# Mutating a minibinder against CheW

The target was the CheW protein from Caldicellulosiruptor.

Target sequence: MEQYLIFRLADEHYGLNVNNIENIEKLMPITRVPHTKEYVKGVINLRGEIVPVIDLREKIGVEKEDFGEETRILIVNWKSEFKVGLIIDEVLDVVYLSKEDFDQATRDRNEFKFSIAKYNGLLINIINLEDVLFEKTEEV

Starting binder sequence: GISSKVLSDMLVERDKRAKGKSYKEKEKIVKQVFQEFKKKYPEQHQMTKKEEKIMIRSSFRTVIIILGVPLEEVLNN

Backbone model:
């Protein structure tokens, strides 16, 4: 049984293991870095650390809502080595999920494959953090 | 501190030089570009050696994310 942050991207629900989340921030000014992929919004300076900010909606390929009062930047840290900000549309809940909550089926969206959890009648797309942070090595 | 414009210019130059380089070469380039910009804008780089190391390390990690380095390469370094 582990804790997951449940959040919204467009009209869909996503979950990320809380162990990967350091903080939840409101939108702040982002320093643009030209000549980057569209989902790279730029960097922020968090107490002397340069943190890249990725628009998770653009990365996964869901419909992009305008920024609003509920928009947040999830500060994630993969293996305590890669700190990244992920833009999301809304934080919904923090819940405990166990093996019984997970479906055997997965859901595909573009090149991403999500495990599915069921919670309170909702289907939650469970994010594998490394899949959204890094490119896959393709085989011939 | 470092202005948004100087930070953006530094990261653009970093990414330009680091593109296509090995993982270890990228790390070296990040340090080199930081030191060049520190010389060019010394008043914007008034920080301790510890703070400087933190900024350089975080800058290197951002180049890995921004340039889309494959997970396998990250895991092997």
């Amino acid at each position: 049984m582990e804790q997951y942050l449940i959040f919204r991207l467009a009209d869909e629900h996503y979950g990320l293991n809380v162990n990967n989340i350091e903080n939840i921030e409101k939108l702040m000014p982002i320093t643009r870095v030209p000549h980057t992929k569209e989902y790279v919004k730029g960097v922020i300076n968090l107490r002397g650390e340069i943190v890249p900010v990725i628009d998770l909606r653009e990365k996964i390929g869901v419909e992009k809502e305008d920024f609003g009062e509920e928009t947040r930047i999830l500060i994630v840290n993969w293996k305590s080595e890669f700190k990244v900000g992920l833009i999301i549309d809304e934080v919904l809940d923090v819940v405990y999920l166990s093996k019984e909550d997970f479906d055997q089926a997965t859901r595909d969206r573009n090149e991403f494959k999500f495990s599915i959890a069921k919670y309170n009648g909702l289907l939650i797309n469970i994010i594998n953090l490394e899949d959204v942070l890094f490119e896959k090595t393709e085989e011939v | 501190g470092i202005s948004s414009k100087v930070l953006s210019d530094m990261l653009v130059e970093r990414d330009k030089r680091a593109k296509g380089k090995s993982y270890k070469e990228k790390e070296k380039i990040v340090k080199q570009v930081f030191q060049e910009f520190k010389k060019k804008y010394p008043e914007q780089h008034q920080m301790t050696k510890k703070e400087e190391k933190i900024m350089i390390r975080s800058s290197f990690r951002t180049v890995i994310i921004i340039l889309g380095v494959p997970l396998e390469e990250v895991l092997n370094n």

Every structure and binding outcome here came from computation, and none from measurement.

## 1. I65H, V69W, V74L

Together, the binder mutations I65H, V69W and V74L were predicted to destabilize the complex severely. I65, in helix 3, had sat among target P52, F82, V84, L133 and F134. V74, in helix 4, had shared those phenylalanines, while loop residue V69 only grazed the target. The mutant could not be placed reliably. A polar histidine in that hydrophobic patch was a plausible cause, though not isolated.

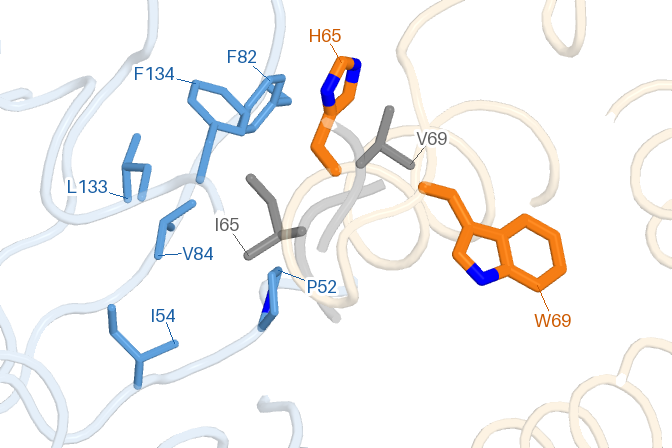
I65H and V69W with target P52, F82, V84 and F134; old side chains are gray, new ones orange and target residues blue. Throughout, dashed lines are the polar contacts of just the one model drawn; the text counts only contacts that most of the models share.

## 2. R61K

R61K left predicted binding essentially unchanged. This helix 3 arginine had lain against target E81 and F82 and hydrogen-bonded to the E81 backbone. Lysine kept only the F82 contact, while binder T62 traded its contact with target V51 for a hydrogen bond to the I50 backbone. The bond to E81 seemed dispensable or replaceable. The starting design was retained.

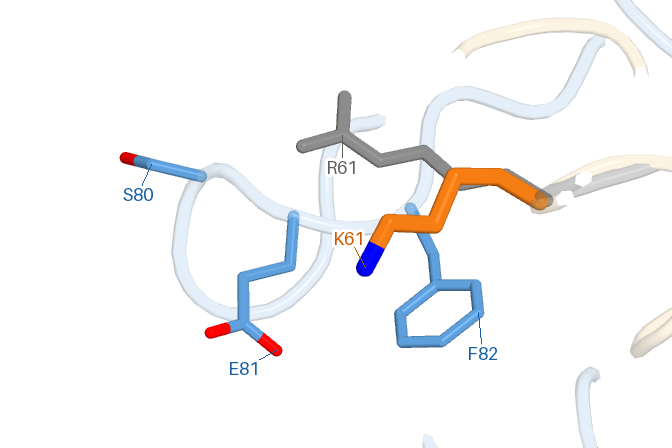
R61K beside target S80, E81 and F82.

## 3. I65V

Predicted binding was weaker with I65V. Valine still met target P52 and V84 but no longer reached F82, L133 or F134. Both side chains are hydrophobic and β-branched, so isoleucine's extra carbon probably supplied the length needed to span the patch. Isoleucine stayed.

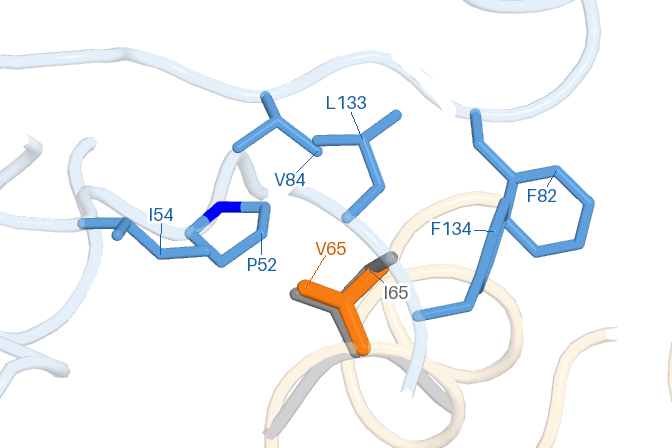
I65V with target P52, F82, V84, L133 and F134.

## 4. S8Y, V12T, P70L

The mutant carrying S8Y, V12T and P70L had far weaker predicted binding. In helix 1, S8 had hydrogen-bonded to the backbone of target R32, and V12 had rested on target P34. Binder P70 lay in a loop at the rim. No dependable bound arrangement emerged. Tyrosine may have been too large for the serine's place, but the mutations could not be judged separately.

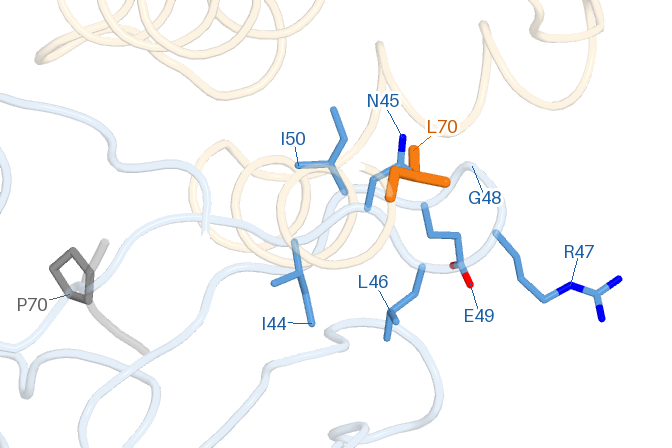
P70L, with the mutant laid onto the earlier design's pose and target I44 through I50 drawn.

## 5. V69A

V69A alone was predicted to destabilize the complex greatly. The valine, in the loop between helices 3 and 4, had only brushed target F134 and E135, yet the alanine mutant had no convincing placement. Such faint contacts did not explain the loss. A branched side chain may have helped shape the loop that positions helix 4.

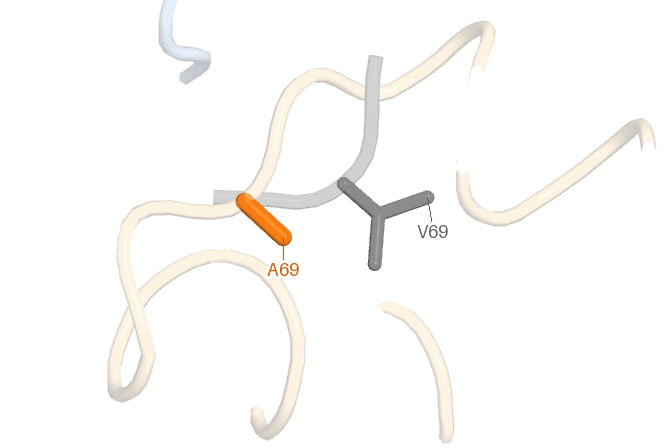
V69A, with no target residue near enough to be drawn.

## 6. E72D

With E72D, predicted binding stayed about the same. The helix 4 glutamate had both leaned on target T137 and hydrogen-bonded to it. The shorter aspartate preserved only the hydrogen bond, and elsewhere binder L7 picked up target I50. Either carboxylate apparently served, and the mutation was not carried forward.

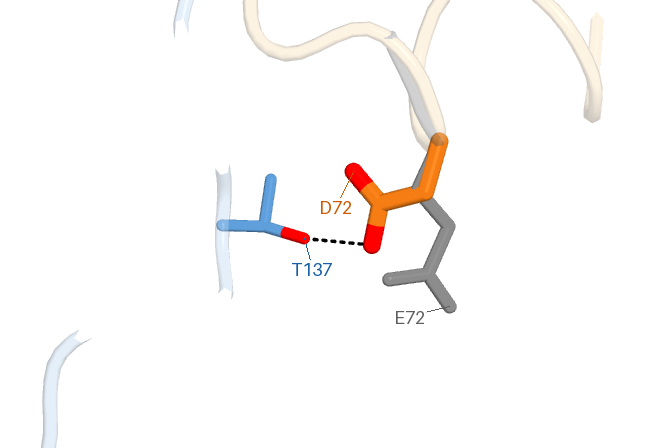
E72D next to target T137.

## 7. S58H

S58H made predicted binding much weaker. From helix 3, serine had fitted against target E49 and I50 and hydrogen-bonded to the I50 backbone. The histidine mutant gave no trustworthy complex. Its ring probably needed more room than the helix's close approach to this target strand allowed.

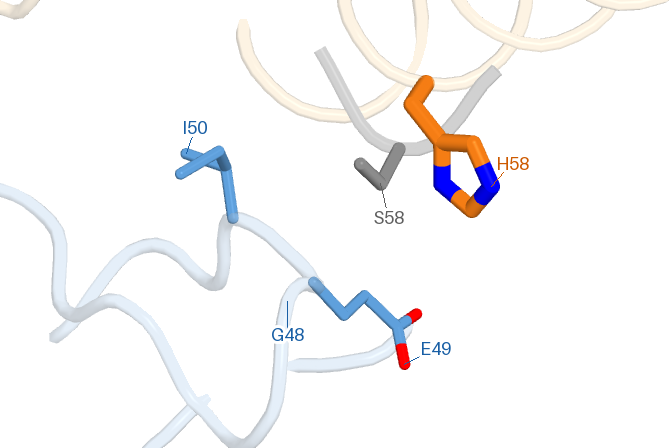
S58H beside target G48, E49 and I50.

## 8. E51Q

E51Q was predicted to stabilize the complex, and this mutant became the best design so far. Neither glutamate nor glutamine at this helix 3 position made a lasting contact with the target, so contacts did not explain the gain. Removing a negative charge might have eased longer-range repulsion from acidic target residues such as E49.

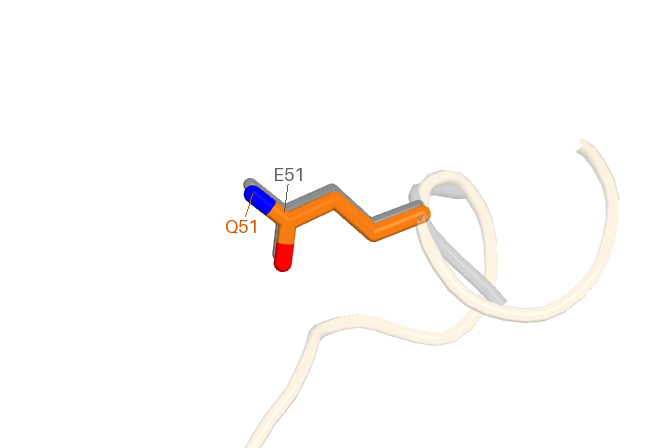
E51Q, with no target residue within drawing distance.

## 9. P70K

Added to the E51Q design, P70K was predicted to destabilize the complex sharply. The loop proline had skimmed target E135, K136 and T137, and lysine extended that light touch to E138. Binder I64 also gained target F134, and binder V69 formed a main-chain hydrogen bond with E135. These gains did not account for the outcome. Losing proline's rigidity may have been costly in this sequence, and the mutation was set aside.

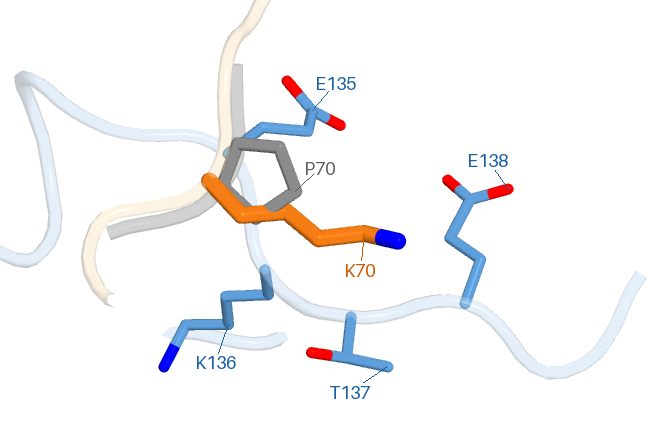
P70K alongside target E135, K136, T137 and E138.

## 10. M55F, I65V, I66Y

Combining M55F, I65V and I66Y in helix 3 gave far weaker predicted binding. M55 had covered target I50, I65 had filled the patch around target F82, and I66 had met target T36, V40 and P52. The mutant's position was too uncertain to yield contacts. I65V had already been unfavorable alone, and crowding by the new aromatic rings may have deepened the loss.

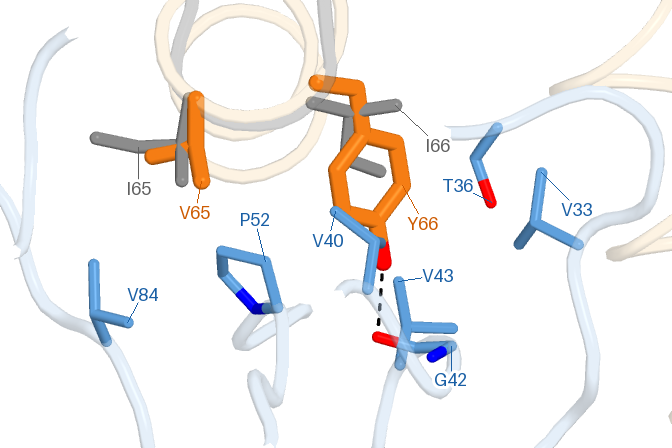
I66Y and I65V with target T36, V40, P52 and V84.

## 11. L11M, I64F, L71S

Predicted binding became much weaker with L11M, I64F and L71S. In helix 1, L11 had contacted target V33 and V43, and in helix 3, I64 had touched target F82. L71 had seated helix 4 against target W78, E130 and F134, with a main-chain hydrogen bond to E135. No reliable complex was found. Serine likely gave up valuable hydrophobic surface, although its share of the loss was unknown.

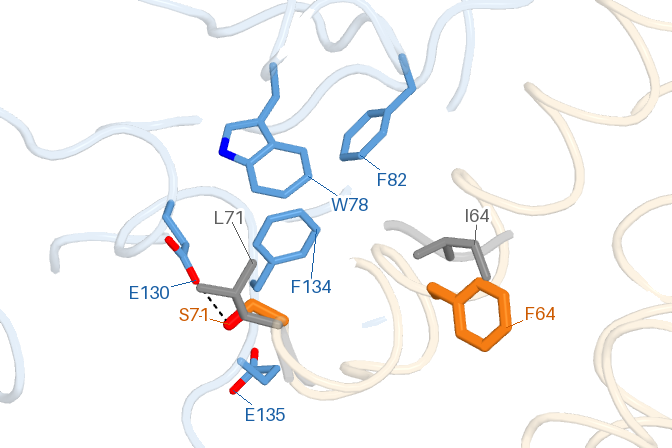
L71S and I64F with target W78, F82, E130 and F134.

## 12. S58F

S58F was predicted to destabilize the complex heavily. Phenylalanine has no hydroxyl to offer the backbone of target I50, and it put a ring where serine had nestled against E49 and I50. As with histidine, the binder found no well-defined position. Similar losses with a polar and a nonpolar ring suggested that the site needed serine's small size, its hydrogen bond, or both.

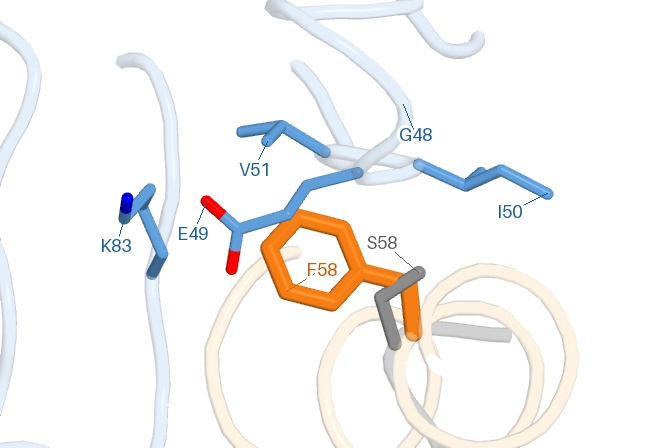
S58F, with the mutant laid onto the earlier design's pose, near target G48, E49, I50 and V51.

## 13. I65L, G68T, E72V

I65L, G68T and E72V together left predicted binding far weaker. Beforehand, I65 had occupied the patch spanning target P52, F82 and F134, loop residue G68 had grazed target E135, and E72 had hydrogen-bonded to target T137. The new contacts could not be determined. Leucine's different branching, the loss of glycine's flexibility and valine's lack of a polar side chain were all possible contributors.

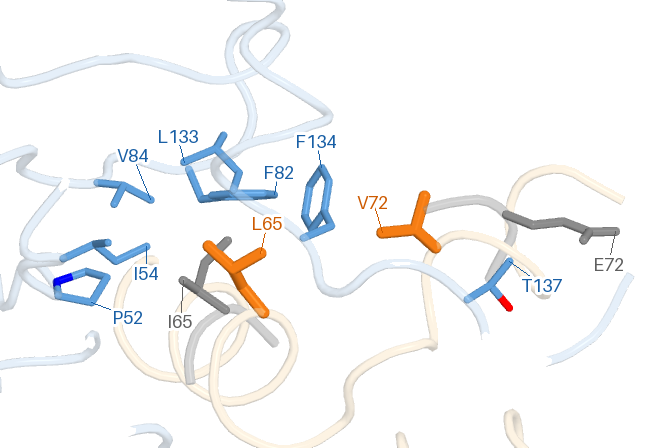
I65L and E72V with target P52, F82, F134 and T137.

## 14. I54R, R61N, V69T

Predicted binding was stronger with I54R, R61N and V69T, which joined E51Q in the best design so far. In helix 3, binder I54 had hardly reached target G48 and E49, whereas arginine lay against E49, plausibly helped by their opposite charges. N61 kept the hydrogen bond to the target E81 backbone and the contact with F82.

In the loop, T69 retained valine's branched shape and formed a main-chain hydrogen bond with target E135. Binder I64 and V74 also gained target F134 and W78, respectively. No single mutation could be given the credit.

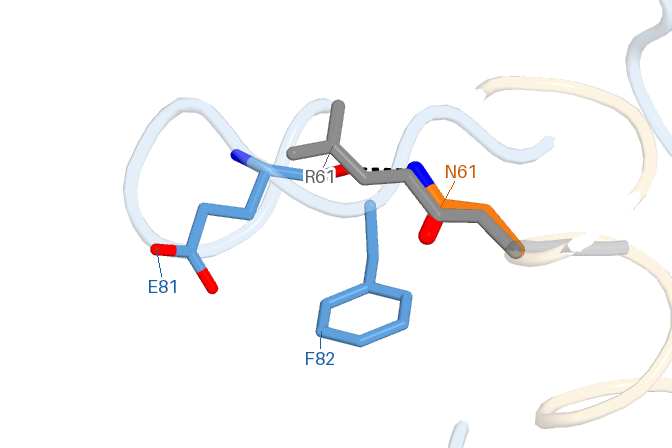
R61N beside target E81 and F82.

## 15. I66T

I66T was predicted to destabilize the new complex substantially and was not kept. Isoleucine had stretched from helix 3 across target T36, V40 and P52, but threonine held only V40. The replacement was still β-branched, so its shorter reach and added polarity probably made it a poor match for this largely nonpolar surface.

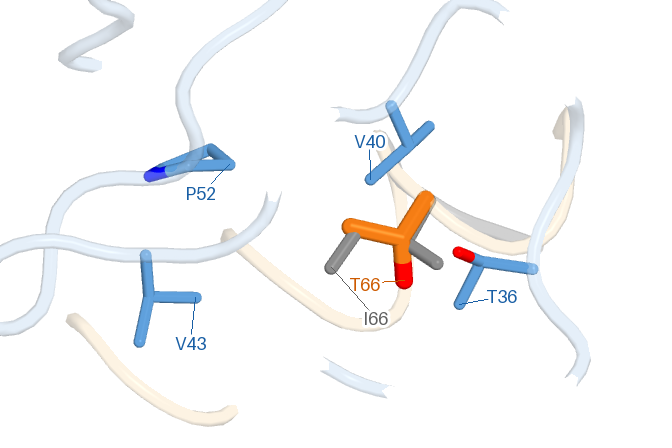
I66T with target T36, V40, V43 and P52.

## 16. R14Q, K53E, P70K

R14Q, K53E and P70K were jointly predicted to stabilize the complex, making this the best design so far. Positions 14 in helix 1 and 53 in helix 3 had no persistent target contact before or after. K70 skimmed target F134, E135 and T137 as proline had, and also K136. Binder S4 settled against target T31 and binder T62 hydrogen-bonded to the target I50 backbone, while binder L7, T62 and I64 lost target T31, V51 and F134, respectively.

These shifts offered no clear explanation. Since P70K alone had been strongly unfavorable in mutant 9, its effect probably depended on the accompanying mutations or on those adopted in between, such as neighboring V69T.

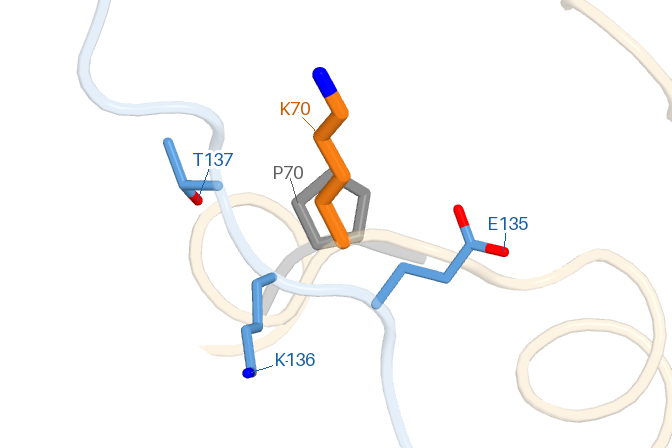
P70K next to target E135, K136 and T137.

## 17. L11I, R54Y, G68H

L11I, R54Y and G68H weakened predicted binding and were dropped. I11 kept target V33 but exchanged V43 for I50. Y54 stayed against target E49 and added a hydrogen bond to it. H68 hydrogen-bonded to target K59 and lay against F134 and E135, where glycine had made little contact. However, binder S4 let go of target T31, and binder E72 lost its hydrogen bond to target T137. The local gains may have come at the expense of the fit at both ends of the binder.

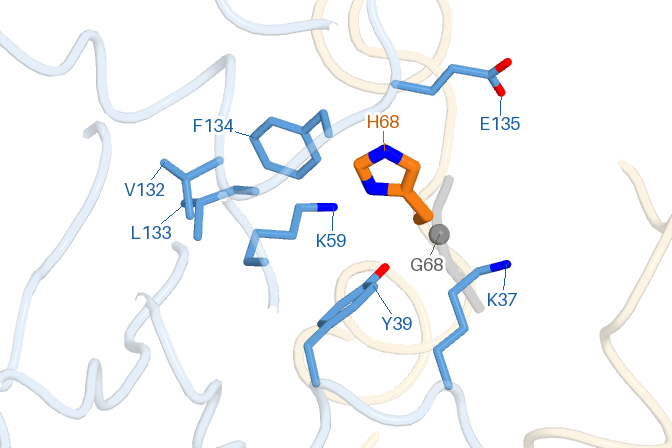
G68H with target K37, K59, F134 and E135.

## 18. R54K

R54K made no appreciable difference to predicted binding. Lysine rested against target E49 just as arginine had, consistent with either long, positive side chain suiting that acidic neighbor. Arginine was retained.

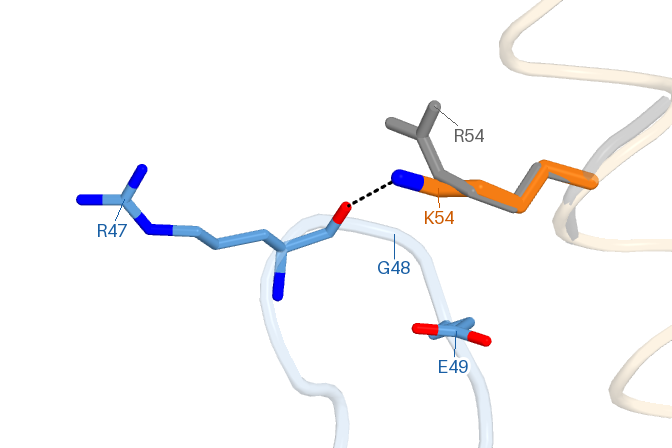
R54K beside target R47, G48 and E49.

## The best design and what CheW favored

Mutant 16 was the best design overall, carrying R14Q, E51Q, K53E, I54R, R61N, V69T and P70K. Its predicted binding was far stronger than the starting design's, and its interface was modelled with confidence.

Final binder sequence: GISSKVLSDMLVEQDKRAKGKSYKEKEKIVKQVFQEFKKKYPEQHQMTKKQEERMIRSSFNTVIIILGTKLEEVLNN

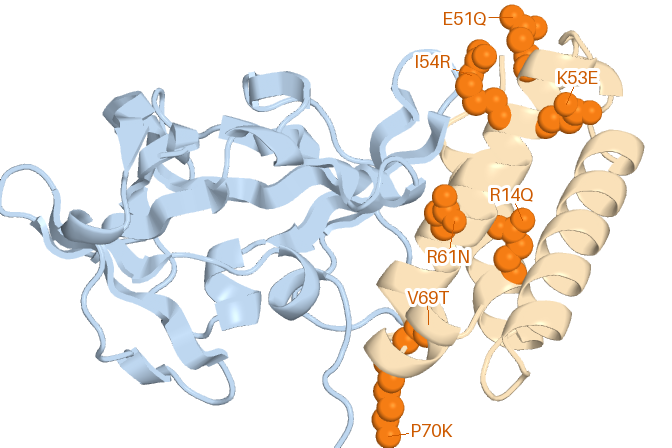
The whole final complex, with the target pale blue, the binder pale orange and side chains that differ from the start shown as orange spheres.

The predictions favored preserving the center of helix 3. Binder position 65 did best with isoleucine, spanning target P52, F82, V84, L133 and F134, and position 66 with isoleucine against target T36 and V40. Position 58 favored a small serine bonded to the target I50 backbone. On either side, hydrophobic binder residues L7, L11 and V12 covered the area around target V33, P34 and V43, while L71, V74 and L75 covered target W78, F82 and F134. None of these flanking residues was mutated alone.

The periphery allowed more choice. The predictions accepted arginine or lysine at binder position 54, arginine, lysine or asparagine at 61, and either acidic residue at 72. They preferred glutamine to glutamate at 51, and a β-branched valine or threonine at 69.

They argued against rings at binder position 58, a shorter side chain at 65, a smaller polar one at 66 and alanine at 69. Replacing proline at 70 was a risk that appeared to depend on the rest of the sequence, and added contacts alone did not ensure stronger predicted binding.